# A nanobody against a Helicobacter YlxR domain-containing protein

We start with a nanobody of 123 residues that has no well-defined place on its target, a YlxR domain-containing protein from Helicobacter. Every structure and outcome here is a computer prediction, and none comes from an assay.

Target sequence: MPSSLSSRHFCSSKSVRMCVGCRKRFLQPELLRLAVLDSSVVAFGGVGRSFYFCKECLTSEKVILKALARYKSLTDKPKNLQEIQEIAKEWKK

Starting nanobody: QVQLVESGGGLVQAGGSLRLSCAASESLSPRSLRGWFRQAPGPEREFVATIRLSRGRTYYRNSVKGRFTISRDNAKNTVYLQMNNMKPEDTAVYYCAAWNVFRSAGGGNDNYWGQGTQVTVSS

Predicted starting complex, target first:
């Protein structure tokens, strides 16, 4: 019997996502998952477009703000930075 | 396992008001978010409002700002959505939701959803 079934199984069981801050790839549990809801950033709750930050990028306000510049729907970048920092503190403990 | 139970849905005339409630079966972490989402006939649930339990910080979809108010009663593990000046486009199944801010380096969080309550705004 060919071993092709194992290839399909591996592809479906792993999640690798890109940190929007540094553009490096990580396993999804290594990343903070956030969402844009309308004009605000929140922790991902199952709806909305999601994006990810690694823990290192979350330590730099400059990196966070640069990444947020790509999200034109966010109308108050300083407020969204503050919200990301609050979420990150609870994520990191 | 947390269970969320919505109540207060129904039929209302345009311009009218309706108040939704969402009771949680147990108290949630102060770092939790509670919120309301809605789904009209069509593809996706859309965000309506959220509130962070610890500080009461609120977030609203732009189209409902000034008309809808989310609030909480932490002693009752309940959040409310007061919907005023309702419009036919507010017609949807409204779902309450709860999720904790991430508690670990793994990035996951617990998400809970109610079964939904129908809100219909007649013109």

Residues are numbered sequentially along each chain, not by an antibody scheme. Swaps are always in the nanobody, and we compare each candidate with the running best.

## L33M and N111R

With L33M in CDR1 and N111R in CDR3, predicted binding is essentially unchanged. Methionine keeps position 33 hydrophobic, while arginine adds a positive charge. The nanobody still finds no reliable position, so we keep the starting design.

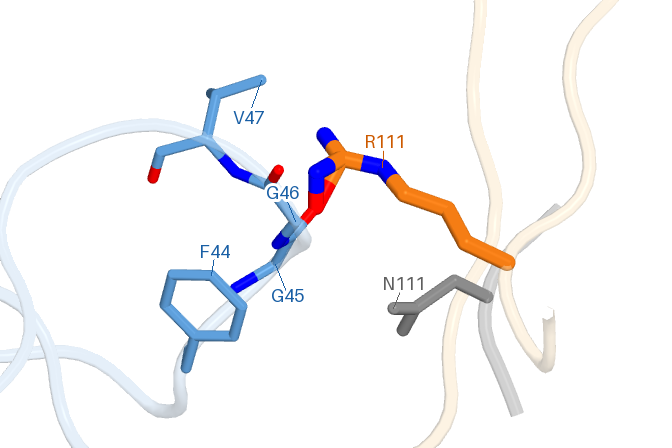
N111R near target Phe44, Gly45, Gly46 and Val47, with the old side chain gray, the new one orange and target residues blue. In every panel, a dashed line is a polar contact in that particular model; a bond that most other predictions lack is treated as absent in the text.

## R31V and N111D

The predicted effect of R31V in CDR1 with N111D in CDR3 is negative. Both swaps lower the net charge, but with no dependable placement before or after, contacts cannot explain the decline.

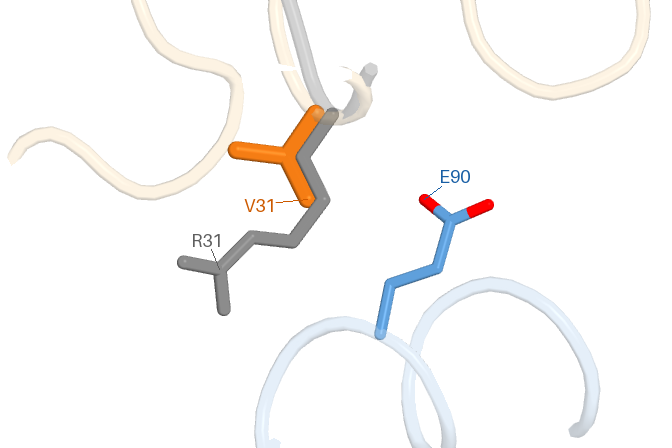
R31V near target Glu90, with the old binder laid onto the new pose.

## Y59K, F102M and N109K

Combining Y59K in CDR2 with F102M and N109K in CDR3 is computed to be unfavorable. Two aromatic rings go and two lysines arrive. The placement remains uncertain, so we cannot tell which swap matters, and we carry none forward.

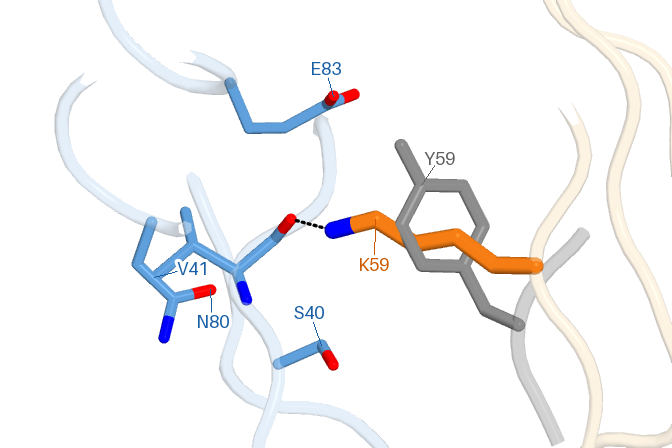
Y59K near target Ser40, Val41, Asn80 and Glu83.

## R55T

With R55T in CDR2, predicted binding is improved. The nanobody now settles into a defined position, where its Thr55 just grazes Glu86 on a target helix. So light a contact does not explain the gain, though a short side chain may be easier to accommodate than arginine. This candidate becomes the running best.

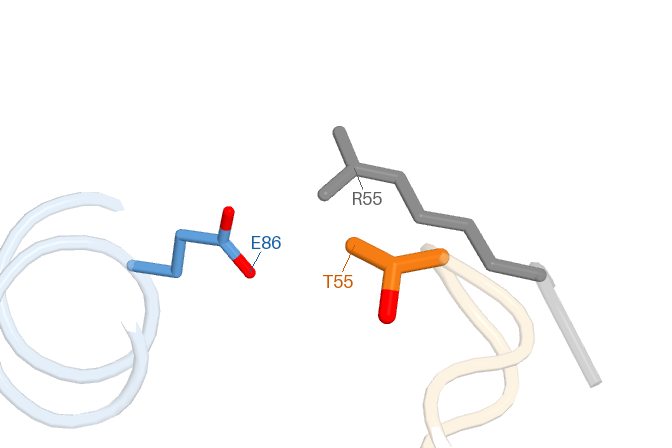
R55T near target Glu86.

## L33F, R52F and S104G

Next come L33F in CDR1, R52F in CDR2 and S104G in CDR3, and the predicted effect is strongly positive. Where the nanobody's Leu33 only brushed target Ala43, Phe33 lies against Val42 and Ala43 on a strand and Ile87 on the helix. At position 52, arginine formed salt bridges with target Glu83 and Glu90 and touched Ile87. Phenylalanine gives up those bridges and rests on Glu86, Ile87 and Glu90.

Gly104 loses serine's hydrogen bond to the backbone of target Arg33 and only skims Pro29. Elsewhere, the nanobody's Arg31 gains a hydrogen bond to the backbone of target Lys93, and its Ser54 and Thr55 close onto the helix, while its Arg57 loses a salt bridge to Glu83.

Covering the hydrophobic patch around Ile87 plausibly outweighs the lost polar contacts, although this candidate cannot separate the swaps. All three enter the running best.

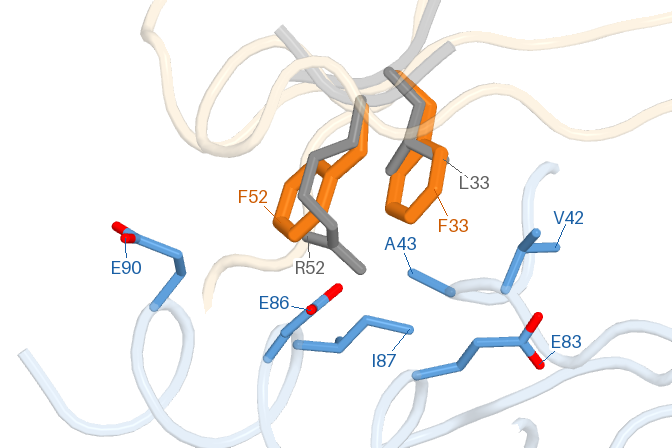
R52F and L33F with target Val42, Ala43, Glu83, Glu86, Ile87 and Glu90.

## Y59L and G106A

Predicted binding is reduced by Y59L in CDR2 with G106A in CDR3. The nanobody's Tyr59 spans target Ser40, Val42 and Glu83, whereas leucine misses Val42. Position 106 makes no lasting contact either way. The ring may bridge strand and helix better, but alanine could also restrict CDR3. We keep neither swap.

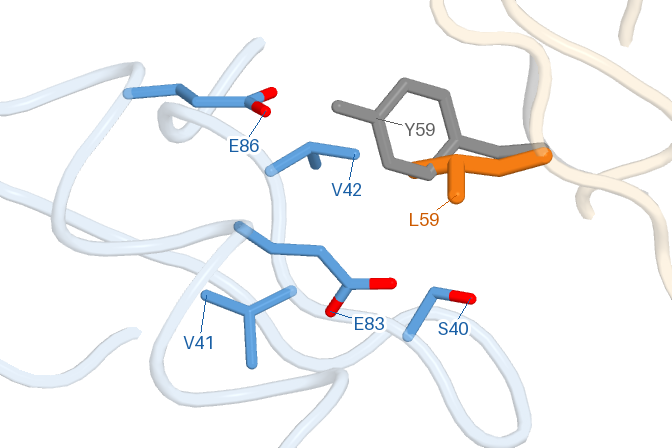
Y59L with target Ser40, Val41, Val42, Glu83 and Glu86.

## R31Y

On its own, R31Y in CDR1 is computed to be highly unfavorable. Tyrosine still leans on target Glu90 but loses arginine's contact with Lys93, including the backbone hydrogen bond. In CDR3, Phe102 takes over from Arg103 against target Trp91. A bulky, rigid ring may fit poorly at position 31, though the contacts alone do not account for so large a drop.

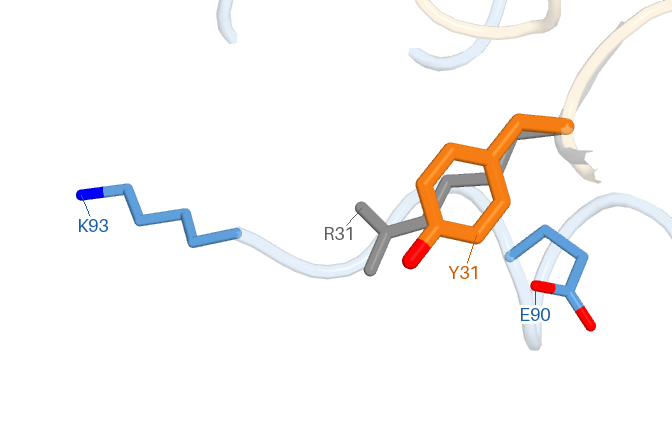
R31Y with target Glu90 and Lys93.

## F33L, F52V and G107Y

For F33L and F52V, together with G107Y in CDR3, the predicted effect is strongly negative. The nanobody no longer holds a clear position. Both rings that covered target Ile87 have become smaller aliphatic groups, a likely cause, although the new tyrosine, at a position with no steady target contact, may contribute.

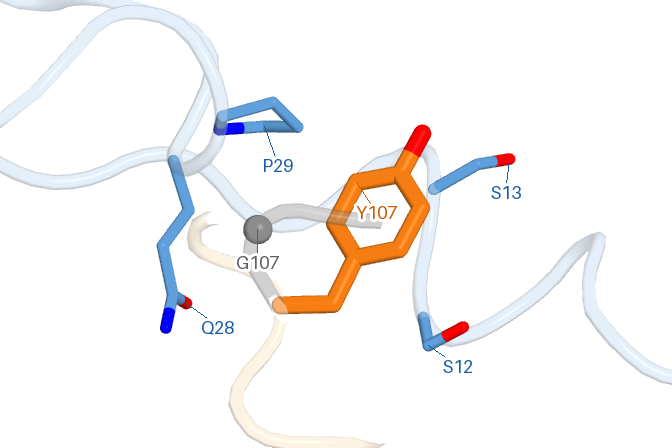
G107Y near target Ser12, Ser13, Gln28 and Pro29.

## R31K and F52L

Predicted binding is sharply reduced with R31K and F52L. The nanobody's Lys31 keeps the hydrogen bond to the backbone of target Lys93 and adds one to that of Glu90. Leu52, however, loses the ring's hold on the helix, and nearby Ser54 and Arg57 lose contacts too. That points toward position 52, where leucine seems too small, without isolating it. The running best stands.

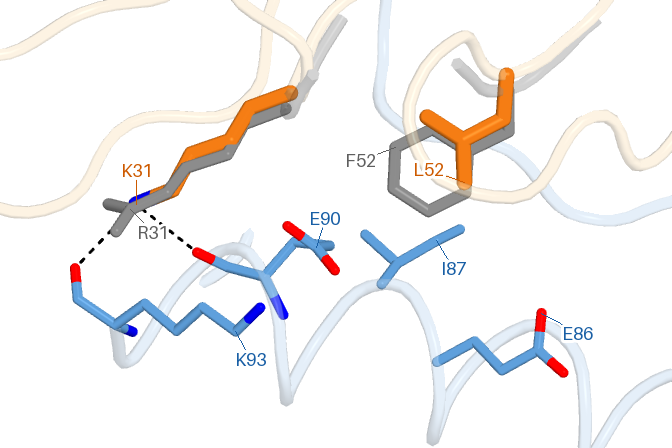
R31K and F52L with target Glu86, Ile87, Glu90 and Lys93.

## F102M

F102M in CDR3 leaves predicted binding about the same. Methionine nestles against target Trp91, which phenylalanine only grazed, while the nanobody's Arg103 leaves both Trp91 and target Lys55. These changes may simply cancel, and we keep Phe102.

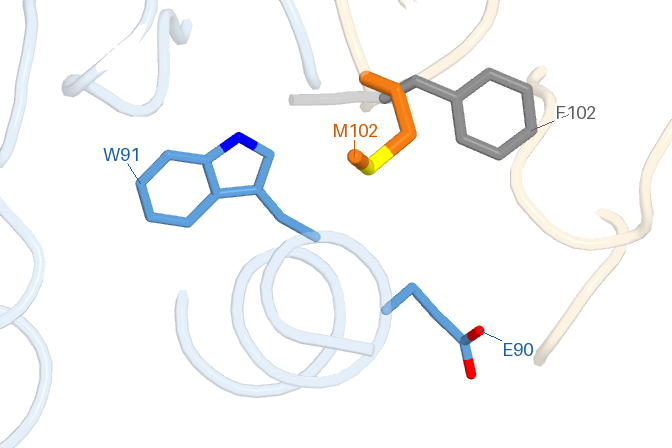
F102M with target Glu90 and Trp91.

## S54E and G106L

The pair S54E in CDR2 and G106L in CDR3 is computed to be very unfavorable, and the placement becomes unreliable. The nanobody's Ser54 donated a hydrogen bond to target Glu90. A charged glutamate side chain cannot, and would probably repel it. Leucine might separately disturb CDR3, so the blame stays shared.

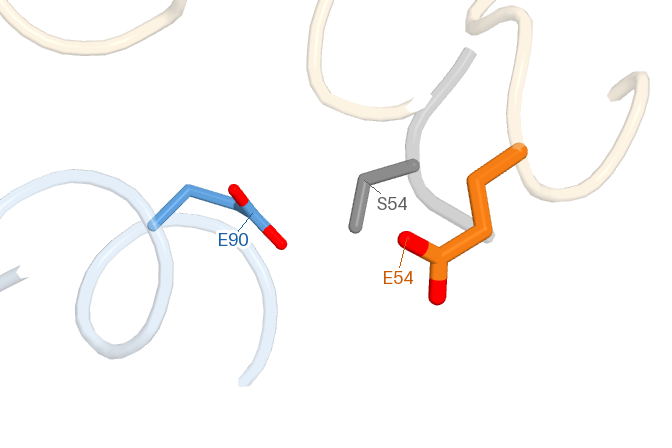
S54E near target Glu90.

## R57P and N111L

R57P in CDR2 and N111L in CDR3 have a large negative predicted effect, leaving no trustworthy placement. The nanobody's Arg57 made a hydrogen bond to target Gln82 and a salt bridge to Glu86. Proline can make neither, and it constrains the backbone. Asn111 only brushed target Gly45 and Gly46, so proline is the likelier cause.

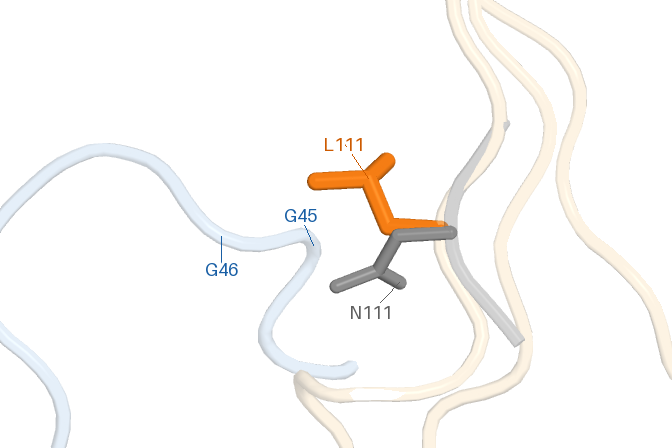
N111L near target Gly45 and Gly46, with the variant laid onto the earlier design's pose.

## Y59R and R103M

With Y59R in CDR2 and R103M in CDR3, predicted binding is greatly reduced. The nanobody's Arg59 keeps tyrosine's contacts and adds a salt bridge to target Glu83, but sits near positively charged Lys79. Its Met103 removes arginine's like-charge encounter with target Lys55 and adds a backbone hydrogen bond to Trp91. Much of this looks helpful, so the contacts explain the result poorly. Losing the tyrosine ring, and the nanobody's Arg57 bond to target Gln82, may play a part.

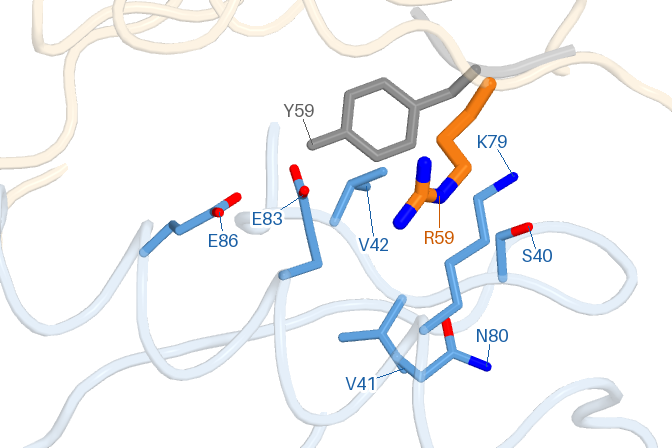
Y59R with target Ser40, Val42, Lys79, Glu83 and Glu86.

## R31S and R103G

The predicted effect of R31S in CDR1 with R103G in CDR3 is positive. Ser31 just reaches target Glu90 and gives up the Lys93 hydrogen bond, so that bond appears dispensable. Gly103 lightly touches target Arg33 and Phe44, and the nanobody's Phe102 takes arginine's place against Trp91.

Like-charge encounters also disappear, between the nanobody's Arg103 and target Lys55, and between its Lys65 and target Lys79. Less repulsion and a more flexible CDR3 could both help, though neither swap can claim the credit alone. This is the new running best.

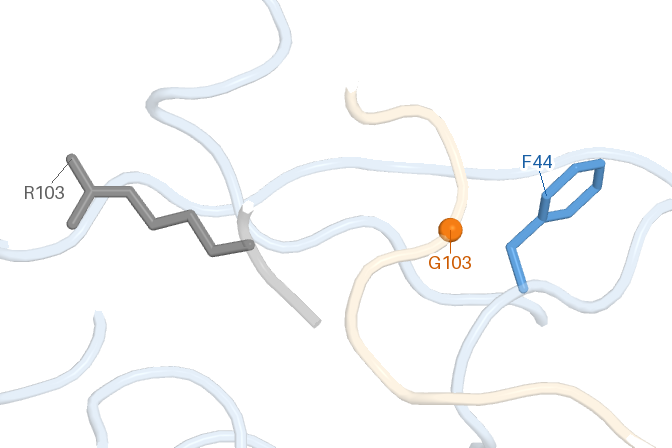
R103G near target Phe44, with the old binder laid onto the new pose.

## S31R and F33W

Making S31R and F33W in CDR1 is computed to be strongly unfavorable. The nanobody shifts. Its Trp33 leaves target Ile87 for Leu37, Gly45 and Val47, keeping Val42 and hydrogen bonding to the backbone of Ala43. Its Arg31 now forms a salt bridge with target Glu83, but Phe52 loses Glu86 and Ile87, and Ser54 loses its bond to Glu90. Arginine at 31 was compatible with the earlier arrangement, so tryptophan is probably too large for this spot.

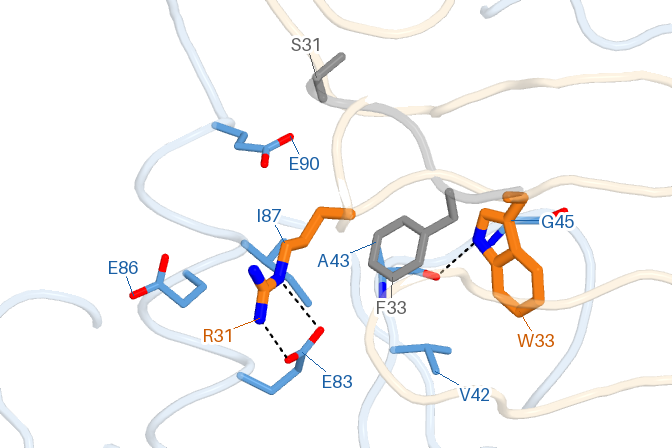
F33W and S31R with target Val42, Ala43, Gly45, Glu83, Glu86, Ile87 and Glu90.

## F33L

F33L alone greatly reduces predicted binding, and the nanobody loses its defined position. Here we can assign the effect to one residue. Leucine is hydrophobic too, so it is probably phenylalanine's size and flat shape that let it span target Val42, Ala43 and Ile87.

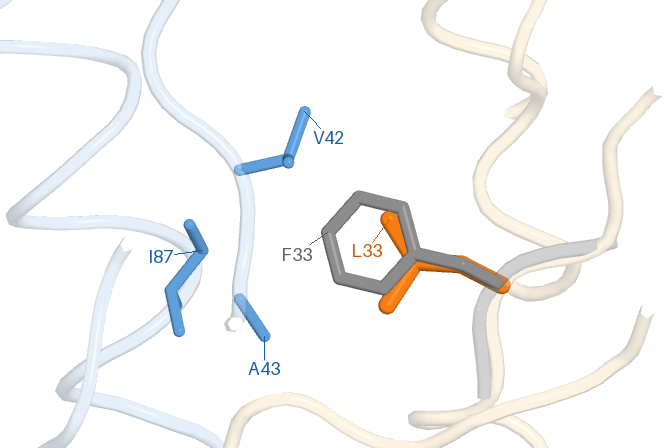
F33L near target Val42, Ala43 and Ile87, with the variant laid onto the earlier design's pose.

## The resulting design

The best design overall carries R31S, L33F, R52F, R55T, R103G and S104G. Its predicted binding is far better than the start's, and its interface is modelled with confidence.

Final nanobody: QVQLVESGGGLVQAGGSLRLSCAASESLSPSSFRGWFRQAPGPEREFVATIFLSTGRTYYRNSVKGRFTISRDNAKNTVYLQMNNMKPEDTAVYYCAAWNVFGGAGGGNDNYWGQGTQVTVSS

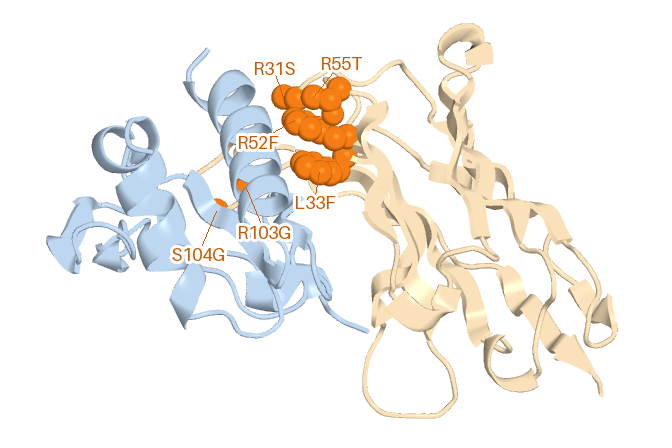
The whole final complex, with the target pale blue, the binder pale orange and side chains that differ from the start as orange spheres.

## What this target wants

The predictions favor covering the target's hydrophobic patch of Val42, Ala43 and Ile87 with phenylalanines at nanobody positions 33 and 52. The evidence is firmest at 33. The nanobody's Val101 joins this cluster, Phe102 meets target Trp91, and Trp99 hydrogen bonds to the backbone of Ala43. From the framework, Phe37 and Trp113 cover target Val47, Phe47 covers Leu37, and Asn62 contacts Asp38.

Along the acidic helix face, they favor a small hydrogen bond donor at nanobody position 54 for Glu90, threonine at 55 and arginine at 57 for Glu86, and tyrosine at 59 reaching across to the strand. Serine at 31 and glycines at 103 and 104 also suit the model, although those swaps came in combinations.

They disfavor leucine at 33 and tyrosine at 31. Less certainly, they argue against tryptophan at 33, smaller side chains at 52, an acid at 54, proline at 57 and positive charges near target Lys55 or Lys79.